# Side-chain recognition between a minibinder and a ketosteroid isomerase-like protein

The target was a ketosteroid isomerase-like protein from Xanthomonadales.

Target sequence: MPLPALAATAALFTAAVPSGAAADIAQLIATDKRMQRAFVERDLEALREIFTDDYVLVVSSGTERTKADILAEVASPENRWEVNESSGWAVRVHGDTAIVVATLHQKGVDHGQPFDSHVKFSDTYIRDQGRWRNVHAHASRAVDVKPAGD

Starting minibinder: GLPIFGDENGNDDNVFMPVRNDEDMEQLMEILKNQLLDMKDKGLEDSPKYQYIKDTLKELIELFVEDNPDDPEPMEFLKDMISEDPDLFRDIFQ

Modelled complex:
Amino acid sequence: MPLPALAATAALFTAAVPSGAAADIAQLIATDKRMQRAFVERDLEALREIFTDDYVLVVSSGTERTKADILAEVASPENRWEVNESSGWAVRVHGDTAIVVATLHQKGVDHGQPFDSHVKFSDTYIRDQGRWRNVHAHASRAVDVKPAGD
Amino acid sequence: GLPIFGDENGNDDNVFMPVRNDEDMEQLMEILKNQLLDMKDKGLEDSPKYQYIKDTLKELIELFVEDNPDDPEPMEFLKDMISEDPDLFRDIFQ
Repeated sequence: MPLPALAATAALFTAAVPSGAAADIAQLIATDKRMQRAFVERDLEALREIFTDDYVLVVSSGTERTKADILAEVASPENRWEVNESSGWAVRVHGDTAIVVATLHQKGVDHGQPFDSHVKFSDTYIRDQGRWRNVHAHASRAVDVKPAGD
Repeated sequence: GLPIFGDENGNDDNVFMPVRNDEDMEQLMEILKNQLLDMKDKGLEDSPKYQYIKDTLKELIELFVEDNPDDPEPMEFLKDMISEDPDLFRDIFQ
């Protein structure tokens, strides 16, 4: 008297597998490094994979840049990143959401104008199908950045 | 030091970790290595979690090498870490 295993019970499972917090923190730092390097290398594929479709960056002026804006800026021959390096990470993980704070050294050319600056950023990541994806970023001028000549 | 994973009560849903310098990064790598060893002792090598930690540690080591190409101290750390558990790292790097 075989019974069809019909009662595929609605999948009421918690997706909250406790993260290996050390692995999540390490992966968030690695993802930040890949993202920052992608600007220097013009690796648009990496940026498309890391940014969510609704990604927004808010810069110091309050200007907002979308994923499409960032990809266009990176693709433009008028722009070049020569240095784009994070340091001093502080990572906070809350389940499937994380905040990465760090200092970013940026150097390059923006529409013919050279830049060499430090910003402090706060990026919000979400876990999406086993990957950390950047959904929101806020950057401001780094206060108390070490003197020139670091 | 790195803070203990989880809050003061061992809850790892709310983890804050500063990784300020190479020493903090090295400690993070050691934590990941020890997690892999513990899971291997428990027969969990085929689990998705083991693979996630393994891939993450591999990537972190590769980035650490790229950041420090001419500094002998980070390379000595990696050499020592690898030499302590050569079978594990052979598996990680194939």

All structures and binding effects described here were predicted by computation, and none was measured.

## The first helix and second strand

Q27E/L28F/E45A was predicted to be very harmful, so the starting design remained the parent. In the binder's first helix, L28 had rested against target A22 and A26, and the larger F28 also reached I25. Binder positions 27 and 45 made no lasting target contact in either form. The contacts did not explain the loss.

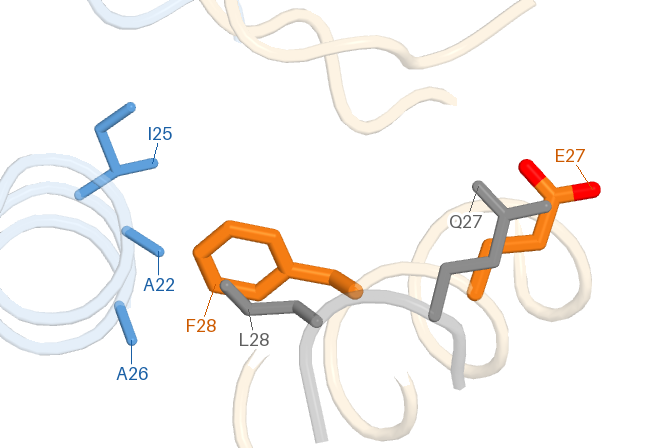
L28F and Q27E near target A22, I25 and A26, with old side chains gray, new ones orange and target residues blue. These views use one predicted model apiece and draw its polar contacts as dashes; some don't hold up in repeat predictions, and the text doesn't count them.

P3Q/P18I, predicted to be very helpful, became the new parent. In the binder's second strand, P18 had only grazed target W89 and A90, whereas I18 settled against A90. Isoleucine suits an extended backbone better than proline and may have improved the pairing with the target's strand. Binder position 3 stayed off the target, but nearby I4 gained contact with target V17, and binder Q35 hydrogen-bonded to that residue's backbone. Neither change was tested alone.

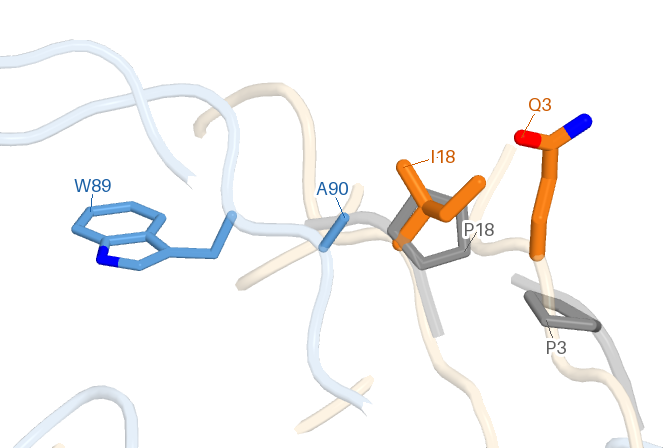
P18I and P3Q, with target W89 and A90 and the old binder laid onto the new pose.

## Contacts around the target's helix

Y52M/I53Y was predicted to be harmful and was dropped. In the binder's second helix, Y52 had lain against target A23 and Q27 and hydrogen-bonded to D24. M52 had no hydroxyl for that bond and merely brushed the surface. Binder Y53 exchanged the isoleucine's contact with target S19 for one with A23 and a hydrogen bond to the G20 backbone, apparently too little to compensate.

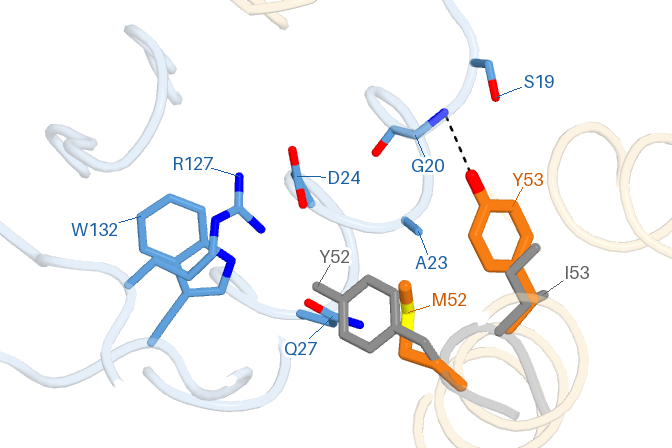
Y52M and I53Y among target S19, G20, A23, D24 and Q27.

The prediction for E30L/Q35S was harmless, and the parent stayed. Binder position 30 did not engage the target with either side chain. The shorter S35 still touched target S19 but lost the hydrogen bond to the V17 backbone, suggesting that this bond was dispensable.

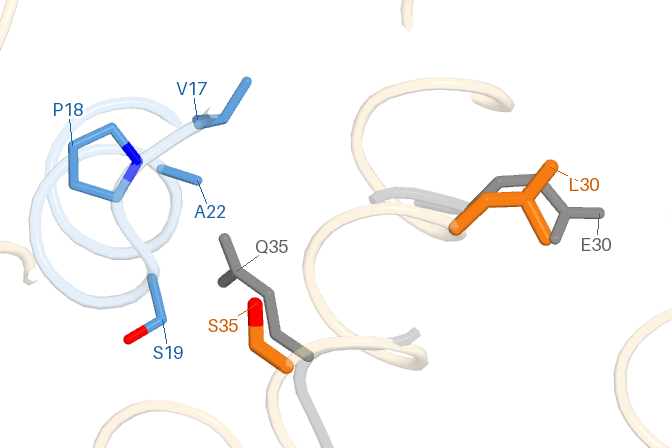
Q35S and E30L, with target V17, P18, S19 and A22.

F16V/T56D/E62I was predicted to be strongly harmful and was discarded. Binder F16 had spanned target A90, V91 and R92, while the small V16 reached only R92. D56 kept the threonine's hydrogen bond to target Q27 but gave up A23 and A26, whose methyl groups offer nothing to a carboxylate. Binder position 62 remained out of contact. Lost nonpolar packing at either site could account for the result.

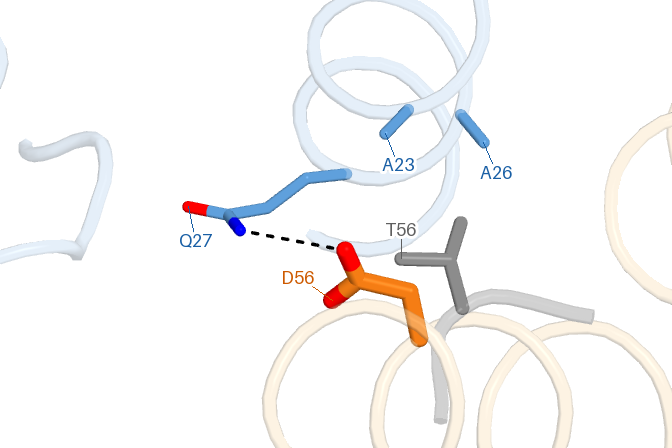
T56D beside target A23, A26 and Q27.

E8Y/N14V/E59M was set aside with a harmful prediction. Binder V14 still touched target H94 but could not hydrogen-bond to it as asparagine had, and the backbone bond between binder D13 and target G95 disappeared. M59 lay against target Q27 and A30, without the glutamate's hydrogen bond to Q27 or salt bridge to R34. Binder Y8 found no partner. The loss of polar pairings was a plausible cause.

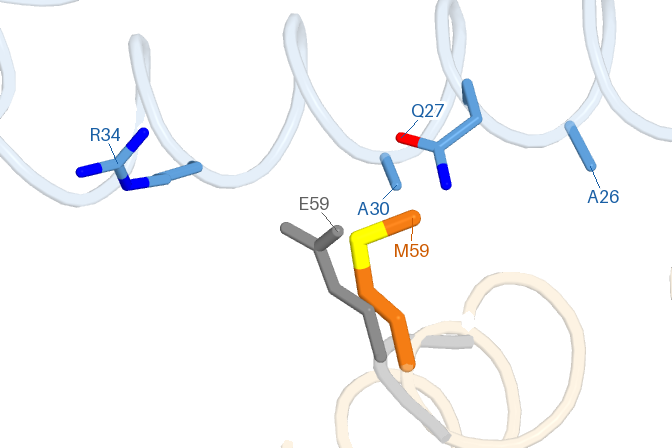
E59M near target A26, Q27, A30 and R34.

F16L/L28F/T56V was predicted to be helpful and was carried forward as the parent. Binder L16 kept target A90 and R92, though not V91. F28 spread across target A22, I25, A26 and I29, where leucine had held only A26 in the previous parent. V56, similar to threonine in shape but wholly nonpolar, retained target A23, A26 and Q27, while binder Y52 took over hydrogen bonding to Q27.

A better hydrophobic match to this alanine-rich helix probably contributed, although no change was isolated. L28F had also appeared in the first mutant, so that loss may have reflected the accompanying changes or the different parent.

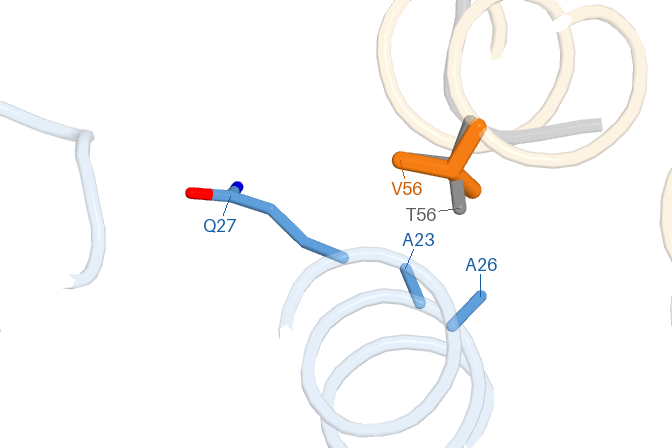
T56V against target A23, A26 and Q27.

## The strand edge and neighboring loop

L16E/K49E was predicted to be harmful and was not kept. Binder E16 stayed beside target R92 but formed no salt bridge and lost the leucine's contact with A90. E49 lost the lysine's hydrogen bond to target S19, and binder D13 again parted from target G95. Position 16 appeared to benefit more from nonpolar bulk than from a charge complementary to the arginine.

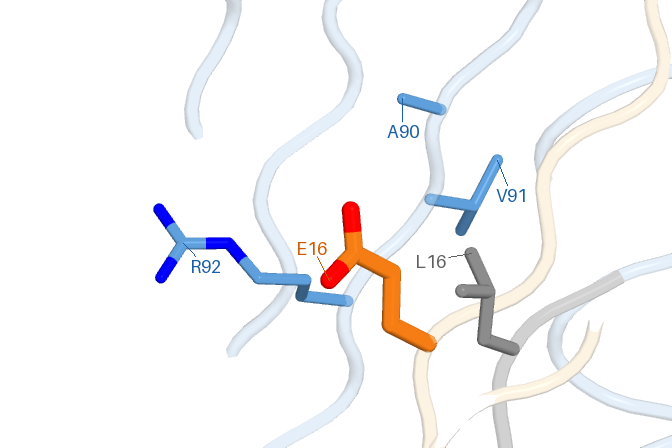
L16E beside target A90, V91 and R92.

A strongly harmful prediction ruled out F5Y/D12L/N14V. Binder F5 had touched target A10, but the more polar Y5 did not. L12 met target P18 much as aspartate had. V14 again forfeited the hydrogen bond to target H94, and the bond from binder D13 to target G95 went too. This recurrence suggested that asparagine helped secure the end of the strand, though the other changes may have added to the damage.

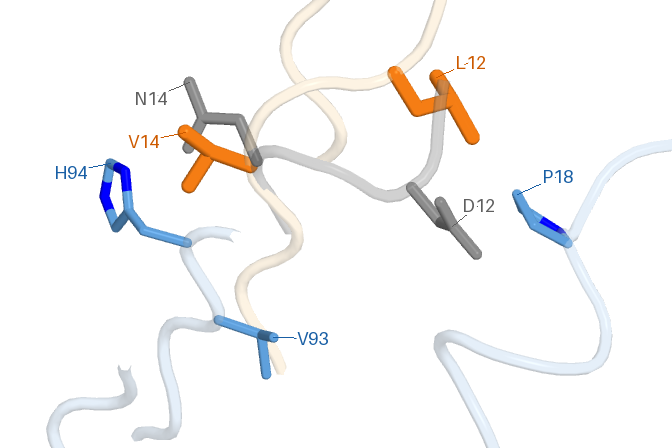
D12L and N14V near target P18, V93 and H94, with the old binder laid onto the new pose.

## The helical face and its margins

F28M/L32F/V56P was predicted to be very harmful, leaving the parent in place. Of the patch covered by binder F28, methionine retained only target I29. F32 kept target A22 and added A26, while P56 held A26 and Q27 but lost A23. Proline cannot donate a backbone hydrogen bond and may also have distorted the binder's second helix.

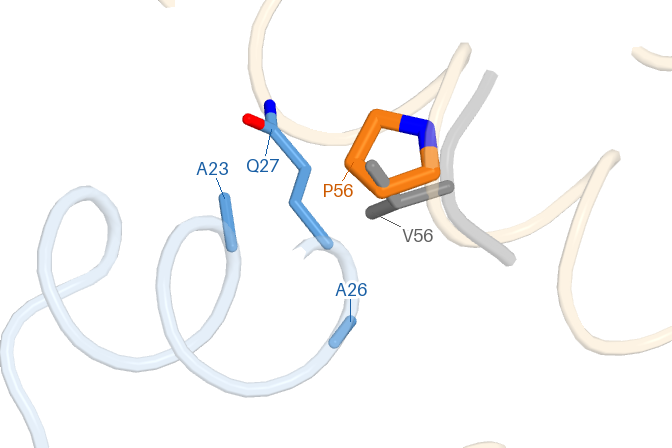
V56P beside target A23, A26 and Q27.

D12E/K49E/E66I came out as harmless in the prediction and was not adopted. Binder E12 preserved the contact with target P18. E49 lost the bond to target S19, and I66 lost the salt bridge to R37. New contacts from binder L63 to target R34, and from binder F64 to target I29 and K33, may have offset these losses. Tolerance of K49E here pointed toward L16E as the likelier liability in the earlier pair.

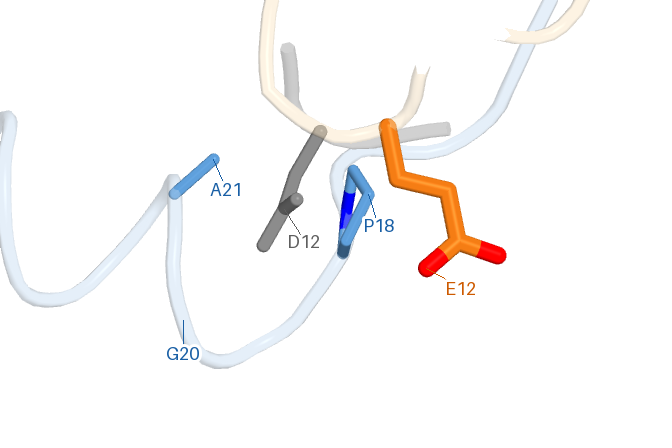
D12E near target P18, G20 and A21.

G6V/L16F/Q35S was predicted to be harmless, and the parent was retained. Restoring binder F16 recovered the contact with target V91. V6 skimmed target A11, A16, V17 and P18, which glycine had not engaged, while S35 lost the V17 hydrogen bond and only brushed S19. Leucine and phenylalanine both seemed adequate at position 16.

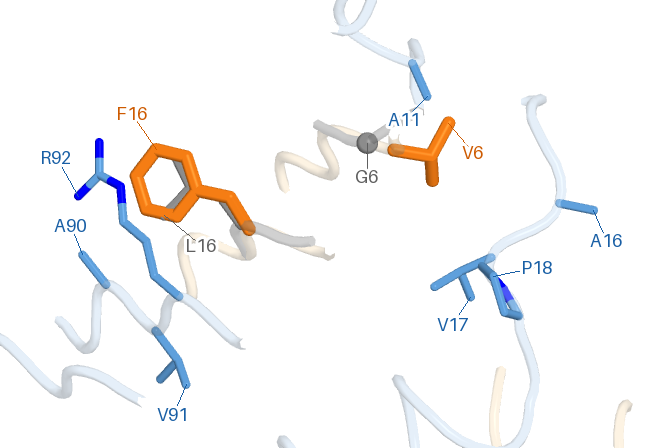
L16F and G6V, with target A11, A16, V17, P18 and A90 to R92.

F28W/I31E was predicted to be severely harmful and was rejected. The mutant could not be placed reliably on the target, so its contacts were unknown. In the parent, F28 had covered the nonpolar patch around target I25 and A26, and I31 had lightly touched target V17. A bulkier ring, a new charge near that patch, or both might have disrupted the fit.

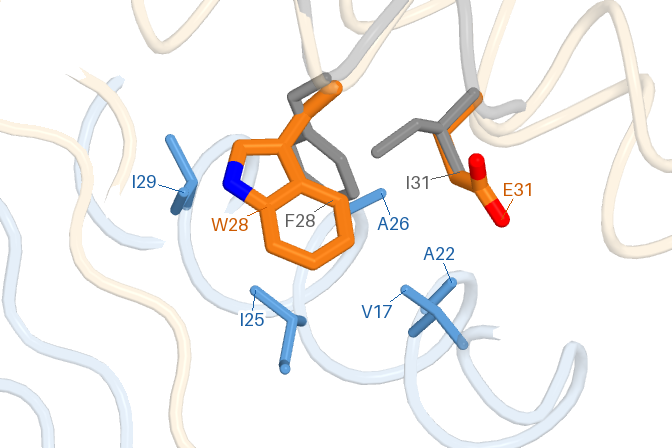
F28W and I31E near target V17, A22, I25, A26 and I29, with the mutant laid onto the parent's pose.

## The charged rim and the amino-terminal segment

E66A/D67S, predicted to be harmful, did not replace the parent. Binder E66 had formed a salt bridge with target R37, and D67 with both K33 and R37. Alanine made no contact, and serine offered only a hydrogen bond to K33. Removing both acids probably left this basic patch without a charge partner.

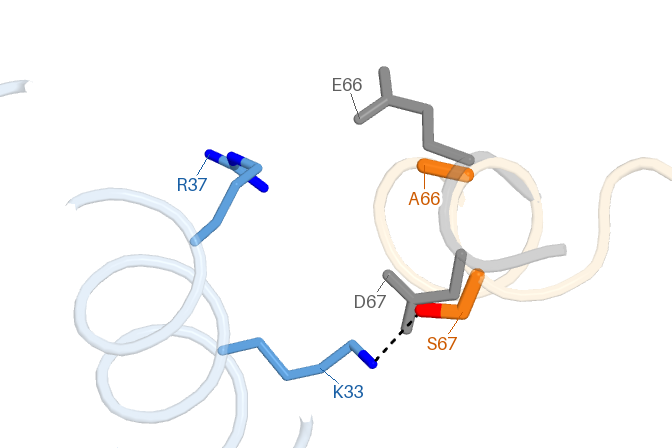
D67S and E66A opposite target K33 and R37.

I4L/D12E/V15L also carried a harmful prediction and was dropped. Binder L4 added target F13 and A16 to the isoleucine's contact with V17, and E12 stayed against target P18. L15 kept its backbone bond to target V93, but its side chain shifted from A21 to P18, and binder D13 lost its bond to target G95. The longer leucine may have unsettled the strand's end, although I4L could not be excluded.

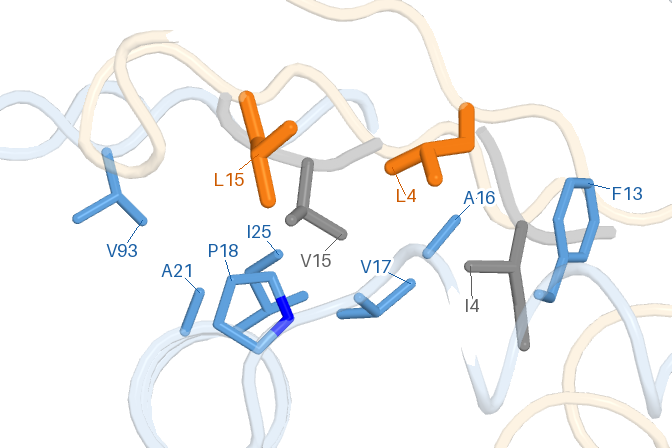
V15L and I4L among target F13, A16, V17, P18, A21, I25 and V93.

For D12E/D67F the predicted effect was harmless, and the parent was unchanged. Binder E12 again maintained contact with target P18. F67 surrendered the salt bridges to target K33 and R37, but binder E66 remained, and binder L63 and F64 gained contacts along the target's helix. Together with the E66I mutant, this suggested that either acid could be spared when the other stayed and neighboring residues packed more closely.

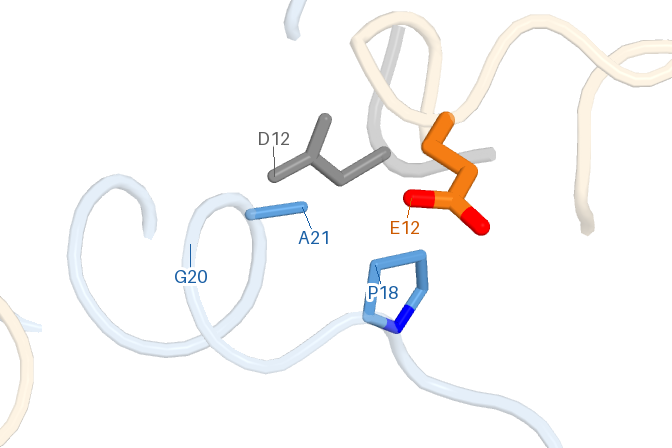
D12E beside target P18, G20 and A21.

## The nonpolar patch facing both binder helices

F28W/L60I/F64W was predicted to be very harmful and was discarded. Binder W28 kept target A22 and I25 and reached V17, but left A26 and I29. I60 held only target A26, where leucine had also covered I29 and A30. W64 lost the phenylalanine's faint contact with target K33. Both mutants containing W28 had fared badly, consistent with a site too confined for tryptophan, though that change was never made alone.

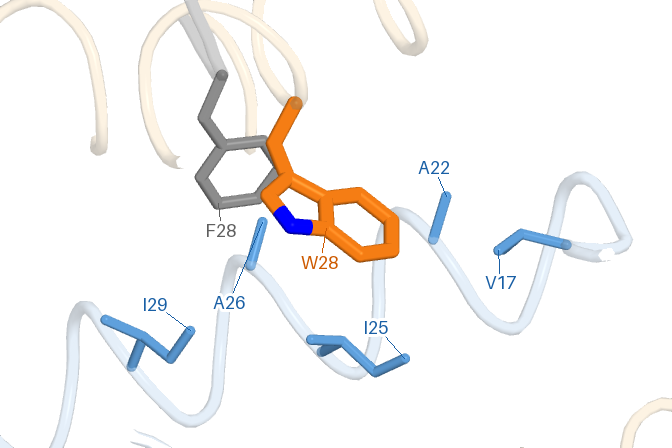
F28W near target V17, A22, I25, A26 and I29.

## What the target favored

The best design overall carried P3Q/F16L/P18I/L28F/T56V. It had a confidently modelled interface and was predicted to bind far better than the starting design.

Its sequence: GLQIFGDENGNDDNVLMIVRNDEDMEQFMEILKNQLLDMKDKGLEDSPKYQYIKDVLKELIELFVEDNPDDPEPMEFLKDMISEDPDLFRDIFQ

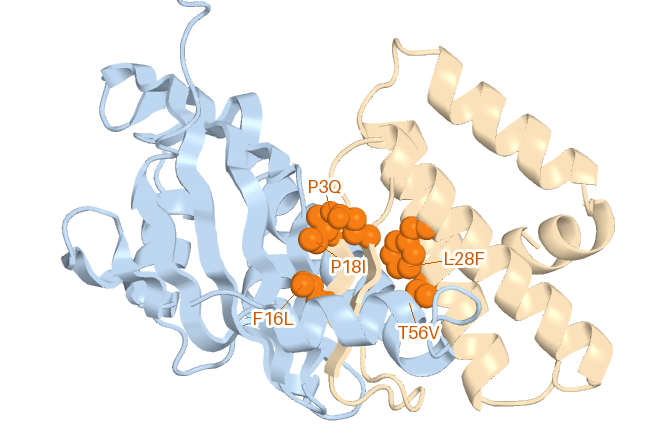
The whole final complex, with the target pale blue, the binder pale orange and side chains that differ from the start as orange spheres.

The predictions favored a binder that paired with the target's strand edge while covering the adjacent helix. Binder D13, V15, M17 and V19 made backbone bonds to target G95, V93, V91 and W89, respectively. The preferred side chains along this strand were asparagine at 14 for target H94, a compact valine at 15, leucine or phenylalanine at 16, and isoleucine at 18.

Against the target's helix from A22 to A30, the predictions favored fitted nonpolar groups: binder F28, V56 and L60, with Y52 supplying hydrogen bonds to target D24 and Q27. At the basic rim, they favored binder E59 opposite target R34 and at least one acid at 66 or 67 opposite R37.

Changes to avoid, as far as these combined mutants could show, were valine at binder 14, a small or acidic residue at 16, tryptophan or methionine at 28, loss of the tyrosine at 52, aspartate or proline at 56, and removal of both acids at 66 and 67.